Student: The target is a pentapeptide repeat-containing protein from an unclassified Synechococcus: IEANLSQANLIWANLSGANLSGANLSGANLSGADLSRADLRGANLRGAKLGGTNLKGANLWGAKLSPGWDQFADLKGAILPDGAIHP

The starting antibody Fv, with each chain numbered sequentially, is: VH: QVQLQESGPGLVKPSETLSLTCTVSGYSISSFGYWGWIRQPPGKGLEWIGSINFLGITDYNPSLKTRVTISVDTSKNQFSLKLSSVTAADTAVYYCARNPGHFSRSSGVIIDVYDIWGQGTMVTVSS VL: QSALTQPPSASGSPGQSVTISCTGTSSDIGGGYYVSWYQQHPGKAPKLMIYEDSKRPSGVPDRFSGSKSGNTASLTVSGLQAEDEADYYCSSDSINPGLVFGGGTKLTVL

The predicted pose of the binder on its target:
């Protein structure tokens, strides 16, 4: 947890179920990555690229993101930054 | 009513560590939210120092990052600031403040905003 | 973190409107990040007046309004009153966590 992955190239990475709580993912390219059921509580995702990213069941409670981040990611069952569950 | 109150020494010698505590009443520091420190040198503007959130995760102003530690004591409902190696440039009024984690439904993000502030405490760095 | 640019002063007569600008960069205001405005009377803590670019907290009069276009946010104080004489600070989220403040504008009511 609290890993520093700022600006990392994580295109298509398999991070399913990973513990990334508090991680610094600022500016990371997560396009097409599998973050299903990952723990992303309080992670910094500002500037990250999330096109086609699988976030099903991920926990984003308290995560910091850039406006419009959710337009291109798969969020079914995810806990959103405010704690609500995405249908 | 949620209230925040700063406490700590008002005078700190150069090169020593400035240490302040913010006591929160009317709201649990373990509840959702972010707890910040902001300072204001006399006659000058506001500068964000850093914050600690409900999960204990800290964010710091890059210009101060090597000298700042923010911590929480959940049993006392308090959070604290330590600023090491102070100089006269660190003389300021120090405020603690609450960021409630306001969520924008239109953009799906949490916004950084401080809705409740302490009264502020003056800290002077002097030999 | 980049500072936001505000004029150092502004003035108006009672009953008039005054607009205070706040200009940032693509890393903050221009990147779609949200602006807040704080009022500060001498010797007092800042008070939140506007958040999420244009929303008012409960208890803030509707003569305070905020707007944003491109890299620039604006605070407009209409129906200017003597108690509006204060310092005003804009702030913005940015690409980095935390808050970037403007340098402040002293509003004088003539």

Tutor: Every structure and effect on binding here is a computer prediction, not a measurement.

Student: Would heavy-chain Leu55Lys + light-chain Tyr33Pro make the binder better?

Tutor: Probably not; it looks far worse, with no reliable pose. Leu55 in CDR-H2 rests against target Arg41, which could repel lysine. Tyr33 in CDR-L1 hydrogen-bonds to target Ser66 and lies against Pro67, and proline lacks its hydroxyl and reach. The starting design remains our template.

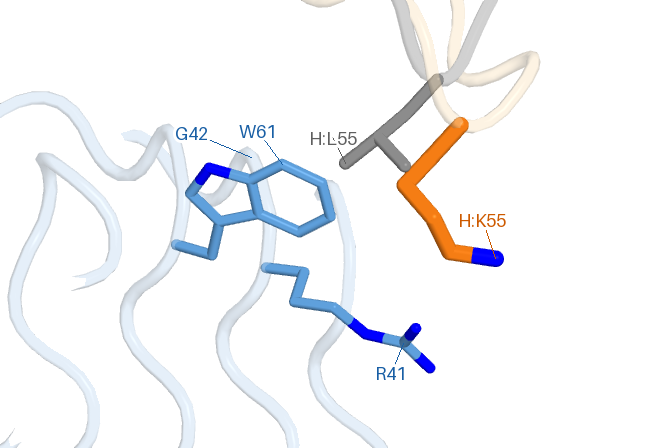
Heavy-chain Leu55Lys near target Arg41 and Trp61, with the old side chain gray, the new one orange and the target blue. Throughout, dashed lines are the polar contacts of just the one model drawn; the discussion ignores those that don't recur across predictions.

Student: Does heavy-chain Ile110Val + light-chain Ile95Phe weaken or strengthen the association?

Tutor: It is predicted to weaken it. Ile110 in CDR-H3 touches target Gly62, Lys64 and Pro81, while the shorter valine reaches only Pro81. In CDR-L3, Phe95 packs against target Gly47, which isoleucine only grazes, but that apparently does not compensate.

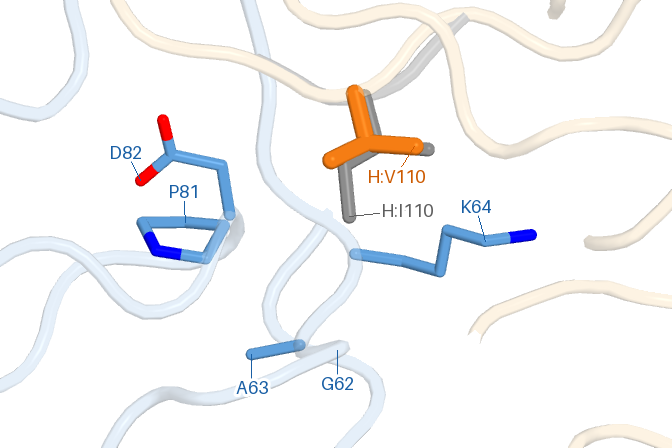
Heavy-chain Ile110Val near target Gly62, Lys64 and Pro81.

Student: Give me a call on heavy-chain Phe54Leu + Phe103Ala: keep, cut, or indifferent?

Tutor: Cut; predicted binding falls sharply, and the pose becomes uncertain. Phe54 covers target Trp61 and Gly62, and Phe103 covers Pro81 and Asp82. Flat rings suit tryptophan and proline surfaces, so losing either could matter.

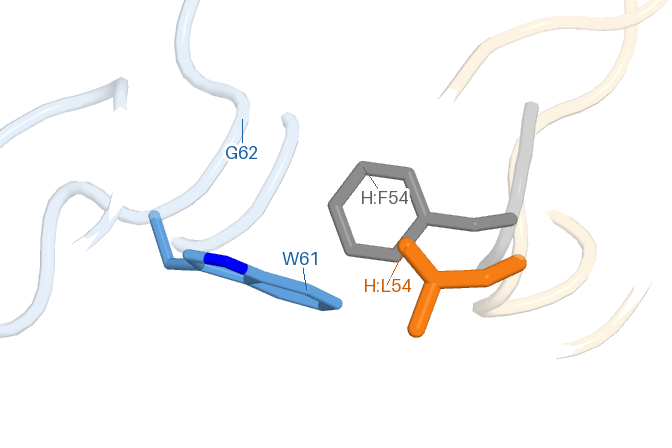
Heavy-chain Phe54Leu beside target Trp61 and Gly62.

Student: How should heavy-chain Phe32Tyr + light-chain Tyr33Trp rank against the template?

Tutor: Far below it, in a prediction with no dependable pose. Phe32 in CDR-H1 leans on target Trp61, and tyrosine adds a hydroxyl to accommodate. Tryptophan at 33 is bulkier and lacks the hydroxyl available to target Ser66. Staying aromatic is apparently not enough.

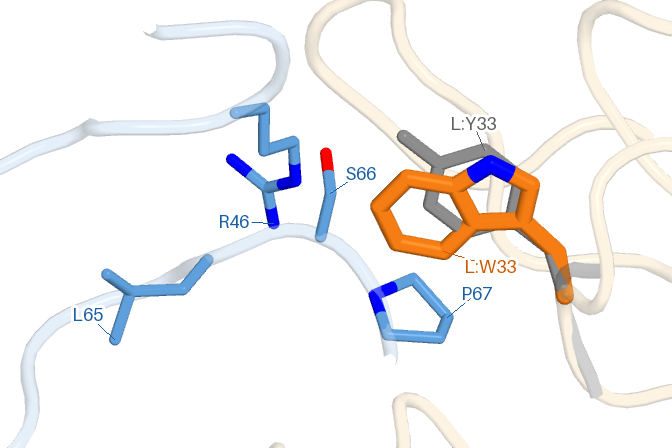
Light-chain Tyr33Trp near target Ser66 and Pro67.

Student: Is heavy-chain Asn53Gly + Leu55Met harmful or helpful?

Tutor: Neither, the prediction suggests. Asn53 only brushes target Gly42, so glycine gives up little, and methionine preserves leucine's nonpolar contact with target Arg41. The template stays.

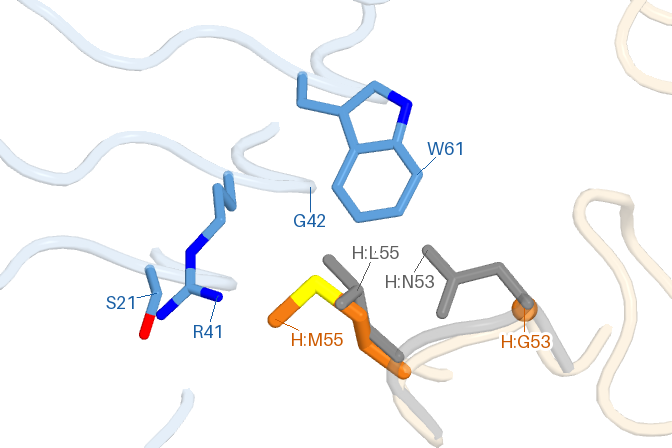
Heavy-chain Asn53Gly + Leu55Met near target Arg41, Gly42 and Trp61.

Student: Would heavy-chain Ile57Gln + light-chain Gly32Asp make the binder better?

Tutor: Probably, yes, and this becomes the template. Ile57 sits against target Gly22 and Gly42, whereas glutamine hydrogen-bonds to Ser21 and the Arg41 backbone. An amide plausibly suits these polar loop groups. Position 32 hardly touches target Pro67 either way, though the replacements are not separated.

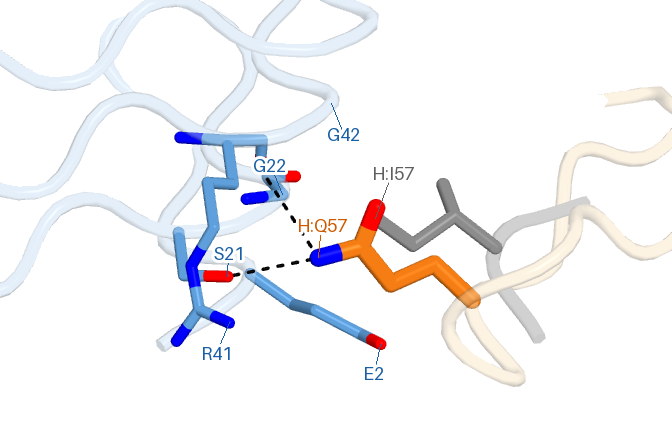
Heavy-chain Ile57Gln among target Ser21, Gly22, Arg41 and Gly42.

Student: Does heavy-chain Asp112Ile + light-chain Tyr33Met weaken or strengthen the association?

Tutor: It weakens it greatly in the prediction, leaving no trustworthy pose. Asp112 in CDR-H3 forms salt bridges with target Arg46 and Lys64, which isoleucine cannot do. Methionine is also a poor substitute for tyrosine's hydrogen bond to target Ser66.

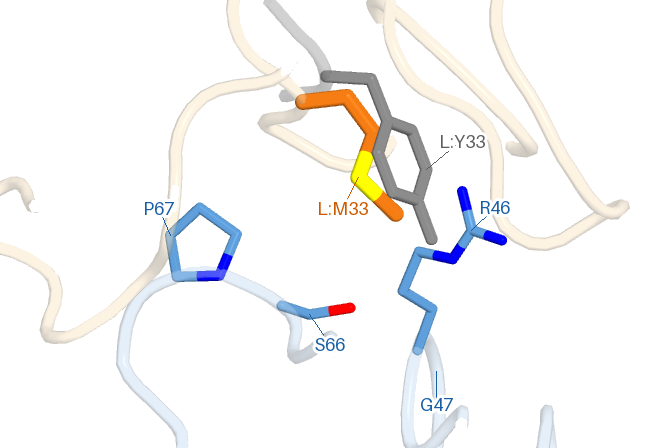
Light-chain Tyr33Met near target Arg46, Ser66 and Pro67.

Student: Keep, cut, or indifferent on heavy-chain Tyr34Asn + light-chain Ile95Tyr?

Tutor: Cut; predicted binding worsens. Tyr34 hydrogen-bonds to the target Gly62 backbone and packs against Lys64, while the shorter asparagine holds no lasting contact. Tyr95 trades contacts with target Asn44 and Arg46 for Ser26, Gly27 and Gly47, seemingly without making up the loss.

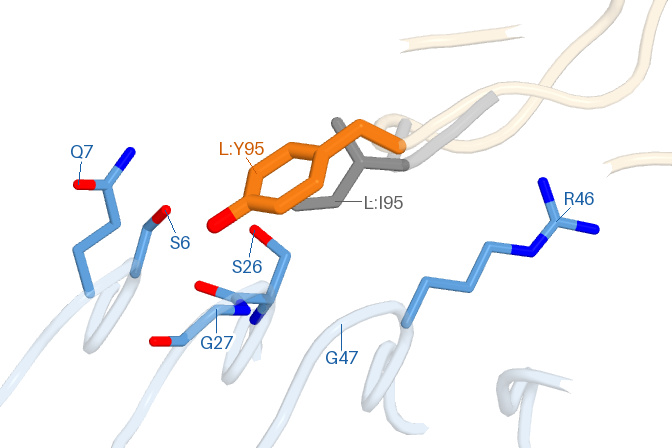
Light-chain Ile95Tyr near target Ser26, Gly27, Arg46 and Gly47.

Student: Where should heavy-chain Val109Ile + light-chain Tyr33Ile rank?

Tutor: Far below the template, with no convincing predicted pose. Val109 fits against target Leu65, Ser66 and Pro67, where an extra carbon might crowd. Isoleucine at 33 cannot hydrogen-bond to Ser66 through its side chain, so both changes disturb the same loop.

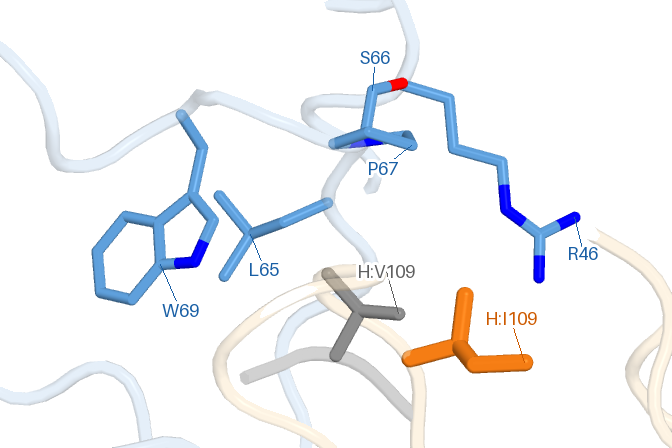
Heavy-chain Val109Ile beside target Leu65, Ser66 and Pro67.

Student: Is heavy-chain Asn53Phe + light-chain Ile95Asp harmful or helpful?

Tutor: Helpful, by the prediction, and both enter the template. Phe53 reaches target Trp61 and Gly62, adding a ring where asparagine contributes little, and heavy-chain Leu55 shifts from target Arg41 to Trp61. Asp95 exchanges contacts with target Asn44 and Arg46 for hydrogen bonds to Ser66 and the Gly47 backbone. Either could supply the gain.

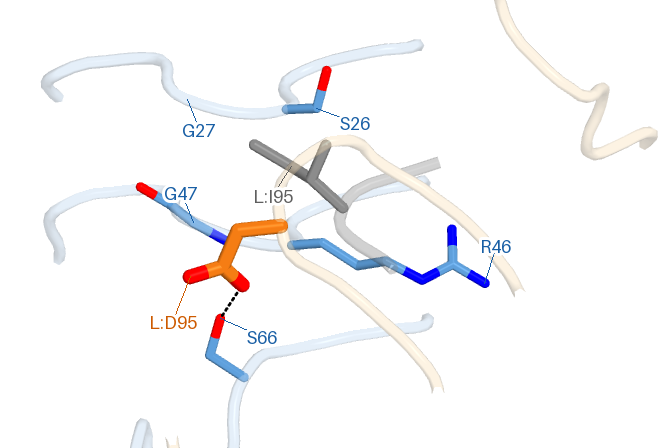
Light-chain Ile95Asp near target Arg46, Gly47 and Ser66.

Student: Would heavy-chain Ile110Met + Asp112Lys make the binder better?

Tutor: Probably not; it looks far worse and has no settled pose. Lysine puts a positive charge where aspartate pairs with target Arg46 and Lys64, so repulsion is likely. That obscures whether methionine could take over isoleucine's packing against Lys64 and Pro81.

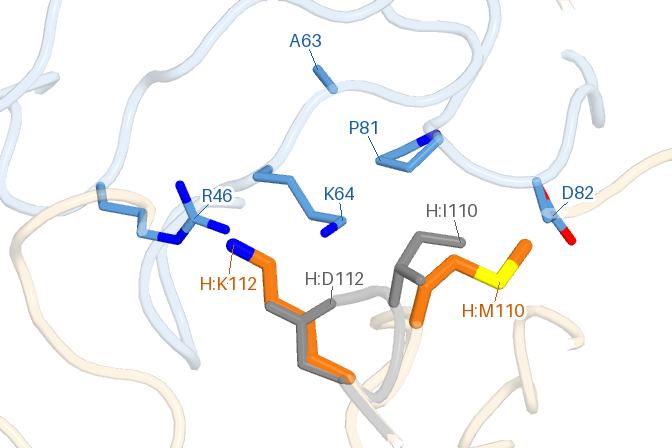
Heavy-chain Ile110Met + Asp112Lys laid onto the template's pose, near target Arg46, Lys64 and Pro81.

Student: Does heavy-chain Leu55Val + light-chain Tyr33Val weaken or strengthen the association?

Tutor: Predicted binding weakens severely, with no credible pose. Valine may fall short of target Trp61 at 55, and at 33 it lacks the ring and hydroxyl that meet Pro67 and Ser66. Every Tyr33 replacement so far fares badly, though always alongside another change.

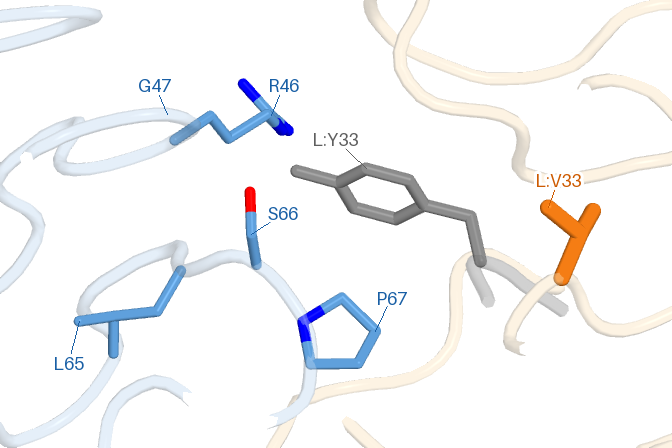
Light-chain Tyr33Val near target Ser66 and Pro67.

Student: What is your call on heavy-chain Leu55Phe + light-chain Asp32Gly?

Tutor: Cut; predicted binding drops steeply. Phenylalanine still meets target Trp61, but glycine mostly gives up the contact Asp32 now has with Pro67. Heavy-chain Val109 also loses target Ser66 and Pro67. Another ring beside Phe53 and Phe54 might crowd the fit, though the contacts don't establish that.

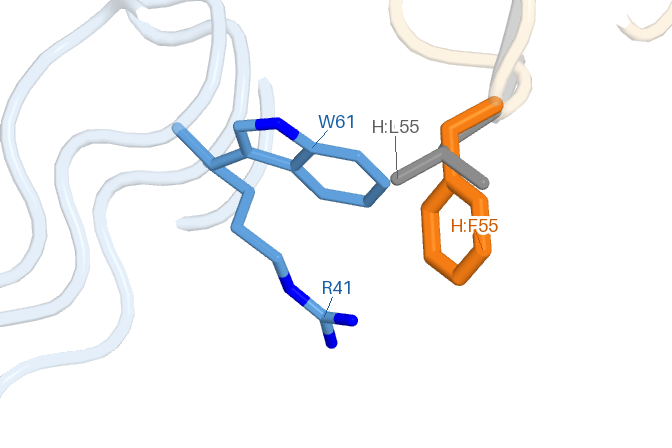
Heavy-chain Leu55Phe near target Arg41 and Trp61.

Student: How should light-chain Asp95Glu + Pro97Ile rank?

Tutor: About level with the template in predicted binding, so neither is kept. Glutamate loses aspartate's hydrogen bonds but lies against target Arg46 and Gly47. Isoleucine loses proline's contacts with target Ser26, Asn44 and Arg46. Those particular contacts seem dispensable.

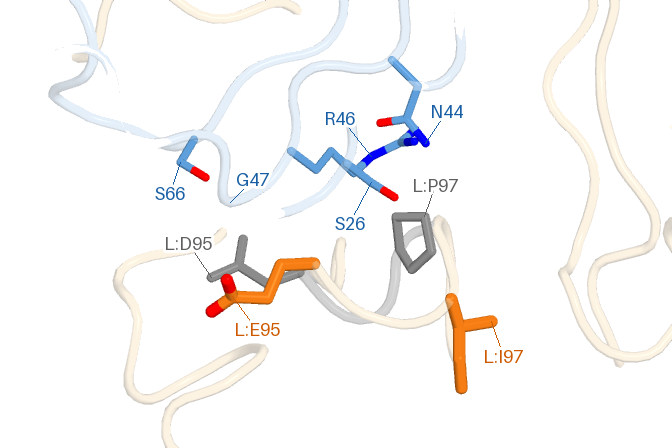
Light-chain Asp95Glu + Pro97Ile near target Asn44, Arg46, Gly47 and Ser66.

Student: Is heavy-chain Gly108Met + light-chain Asp32Gly harmful or helpful?

Tutor: It is predicted to help, and becomes the template. Met108 in CDR-H3 keeps glycine's backbone hydrogen bond to target Trp69 and adds packing against Trp69, Asp70 and Leu80, a largely nonpolar patch suited to a flexible, greasy side chain. Gly32 again only skims target Pro67. Its presence here also suggests that Leu55Phe was the earlier trouble.

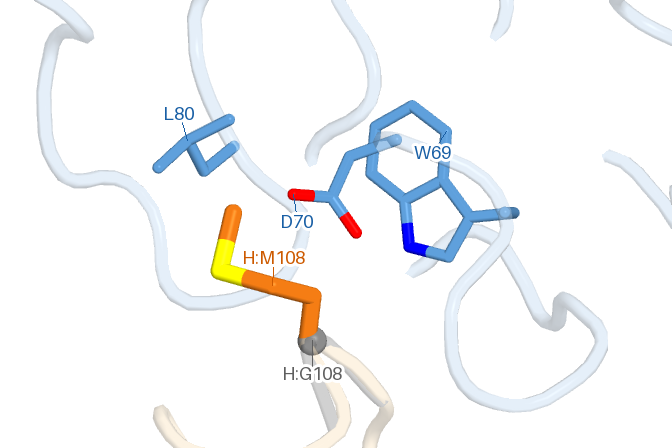
Heavy-chain Gly108Met against target Trp69, Asp70 and Leu80.

Student: Would heavy-chain Phe53Arg + Thr58Lys make the binder better?

Tutor: Probably not; it looks far worse. Arginine hydrogen-bonds to the target Gly42 backbone but abandons the packing on Trp61 and Gly62. Thr58 hydrogen-bonds to target Glu2, while lysine makes no stable contact despite its complementary charge. Neighboring Gln57 also loses its bond to target Ser21.

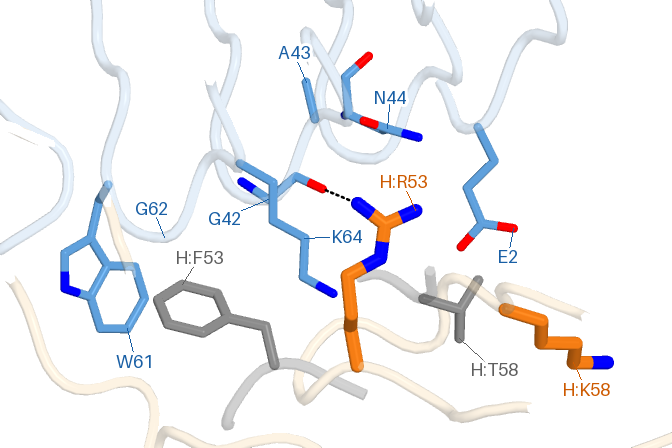
Heavy-chain Phe53Arg + Thr58Lys near target Glu2, Gly42, Trp61 and Gly62.

Student: Does heavy-chain Phe53Tyr + Thr58Ser weaken or strengthen the association?

Tutor: It weakens it markedly in the prediction. Tyrosine packs against target Gly42 and Gly62 and bonds to the Trp61 backbone, rather than packing on Trp61. Serine fails to hold target Glu2, and Gln57 again loses Ser21. Even conservative changes appear to unsettle CDR-H2.

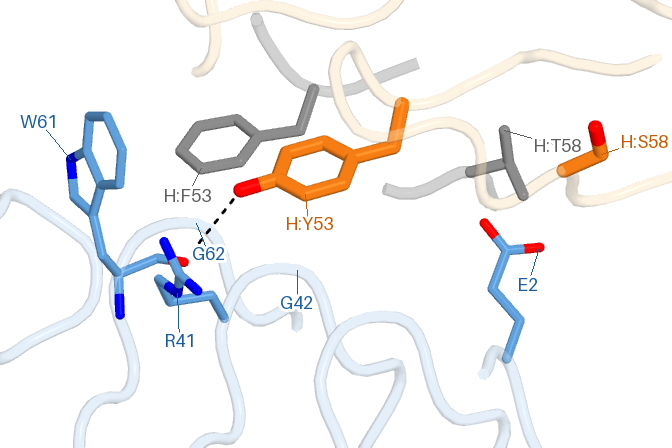
Heavy-chain Phe53Tyr + Thr58Ser near target Glu2, Gly42, Trp61 and Gly62.

Student: Keep, cut, or indifferent on light-chain Pro97Lys?

Tutor: Keep; predicted binding improves. Neither proline in this template nor lysine touches the target consistently, so contacts don't explain the gain. A change in CDR-L3 flexibility is one possibility.

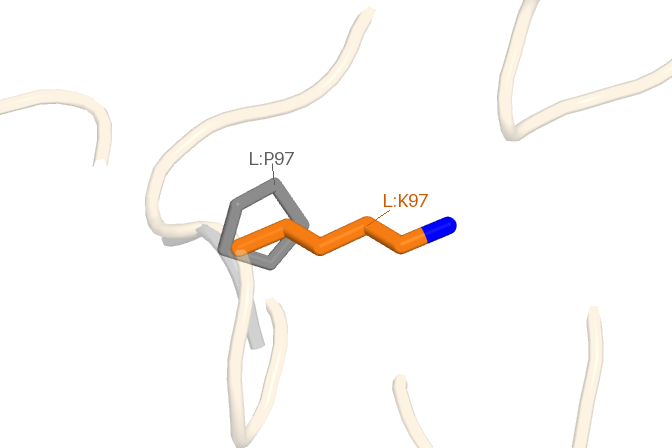
Light-chain Pro97Lys, with no target residue close enough to draw.

Student: Which design is best overall?

Tutor: That last one, which has a confidently modelled interface and is predicted to bind far better than the start. It carries heavy-chain Asn53Phe + Ile57Gln + Gly108Met and light-chain Ile95Asp + Pro97Lys, with light-chain Gly32 restored: VH: QVQLQESGPGLVKPSETLSLTCTVSGYSISSFGYWGWIRQPPGKGLEWIGSIFFLGQTDYNPSLKTRVTISVDTSKNQFSLKLSSVTAADTAVYYCARNPGHFSRSSMVIIDVYDIWGQGTMVTVSS VL: QSALTQPPSASGSPGQSVTISCTGTSSDIGGGYYVSWYQQHPGKAPKLMIYEDSKRPSGVPDRFSGSKSGNTASLTVSGLQAEDEADYYCSSDSDNKGLVFGGGTKLTVL

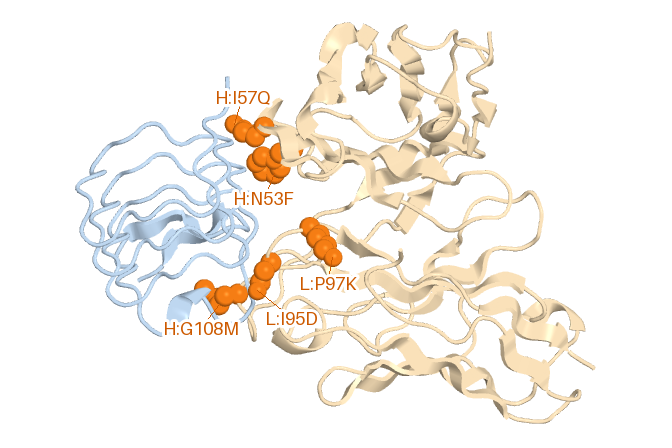
The final complex, with the target pale blue, the binder pale orange and side chains that differ from the start as orange spheres.

Student: What does this target want from a binder?

Tutor: The predictions favor nonpolar cover for target Trp61 and Gly62, from heavy-chain Phe32, Tyr34, Phe53, Phe54 and Leu55. Target Arg46 and Lys64 call for acidic partners, supplied by heavy-chain Asp59 and Asp112, with light-chain Asp93 also meeting Arg46. Heavy-chain Arg105 pairs with target Asp82.

In CDR-H3, they favor methionine at 108 for target Trp69 and Leu80, valine at 109 for Leu65 and Ser66, and Phe103 and Ile110 around Pro81. Hydrogen bonds come from heavy-chain Gln57 to target Ser21, Thr58 to Glu2, and light-chain Tyr33 to Ser66. Light-chain 95 fares best with an acidic side chain.

They argue against replacing light-chain Tyr33, removing the negative charge at heavy-chain 112, shrinking the contacting rings, enlarging heavy-chain Leu55 to phenylalanine, or disturbing heavy-chain Phe53 and Thr58. Most of this evidence comes from paired replacements, so each single position's contribution remains an inference.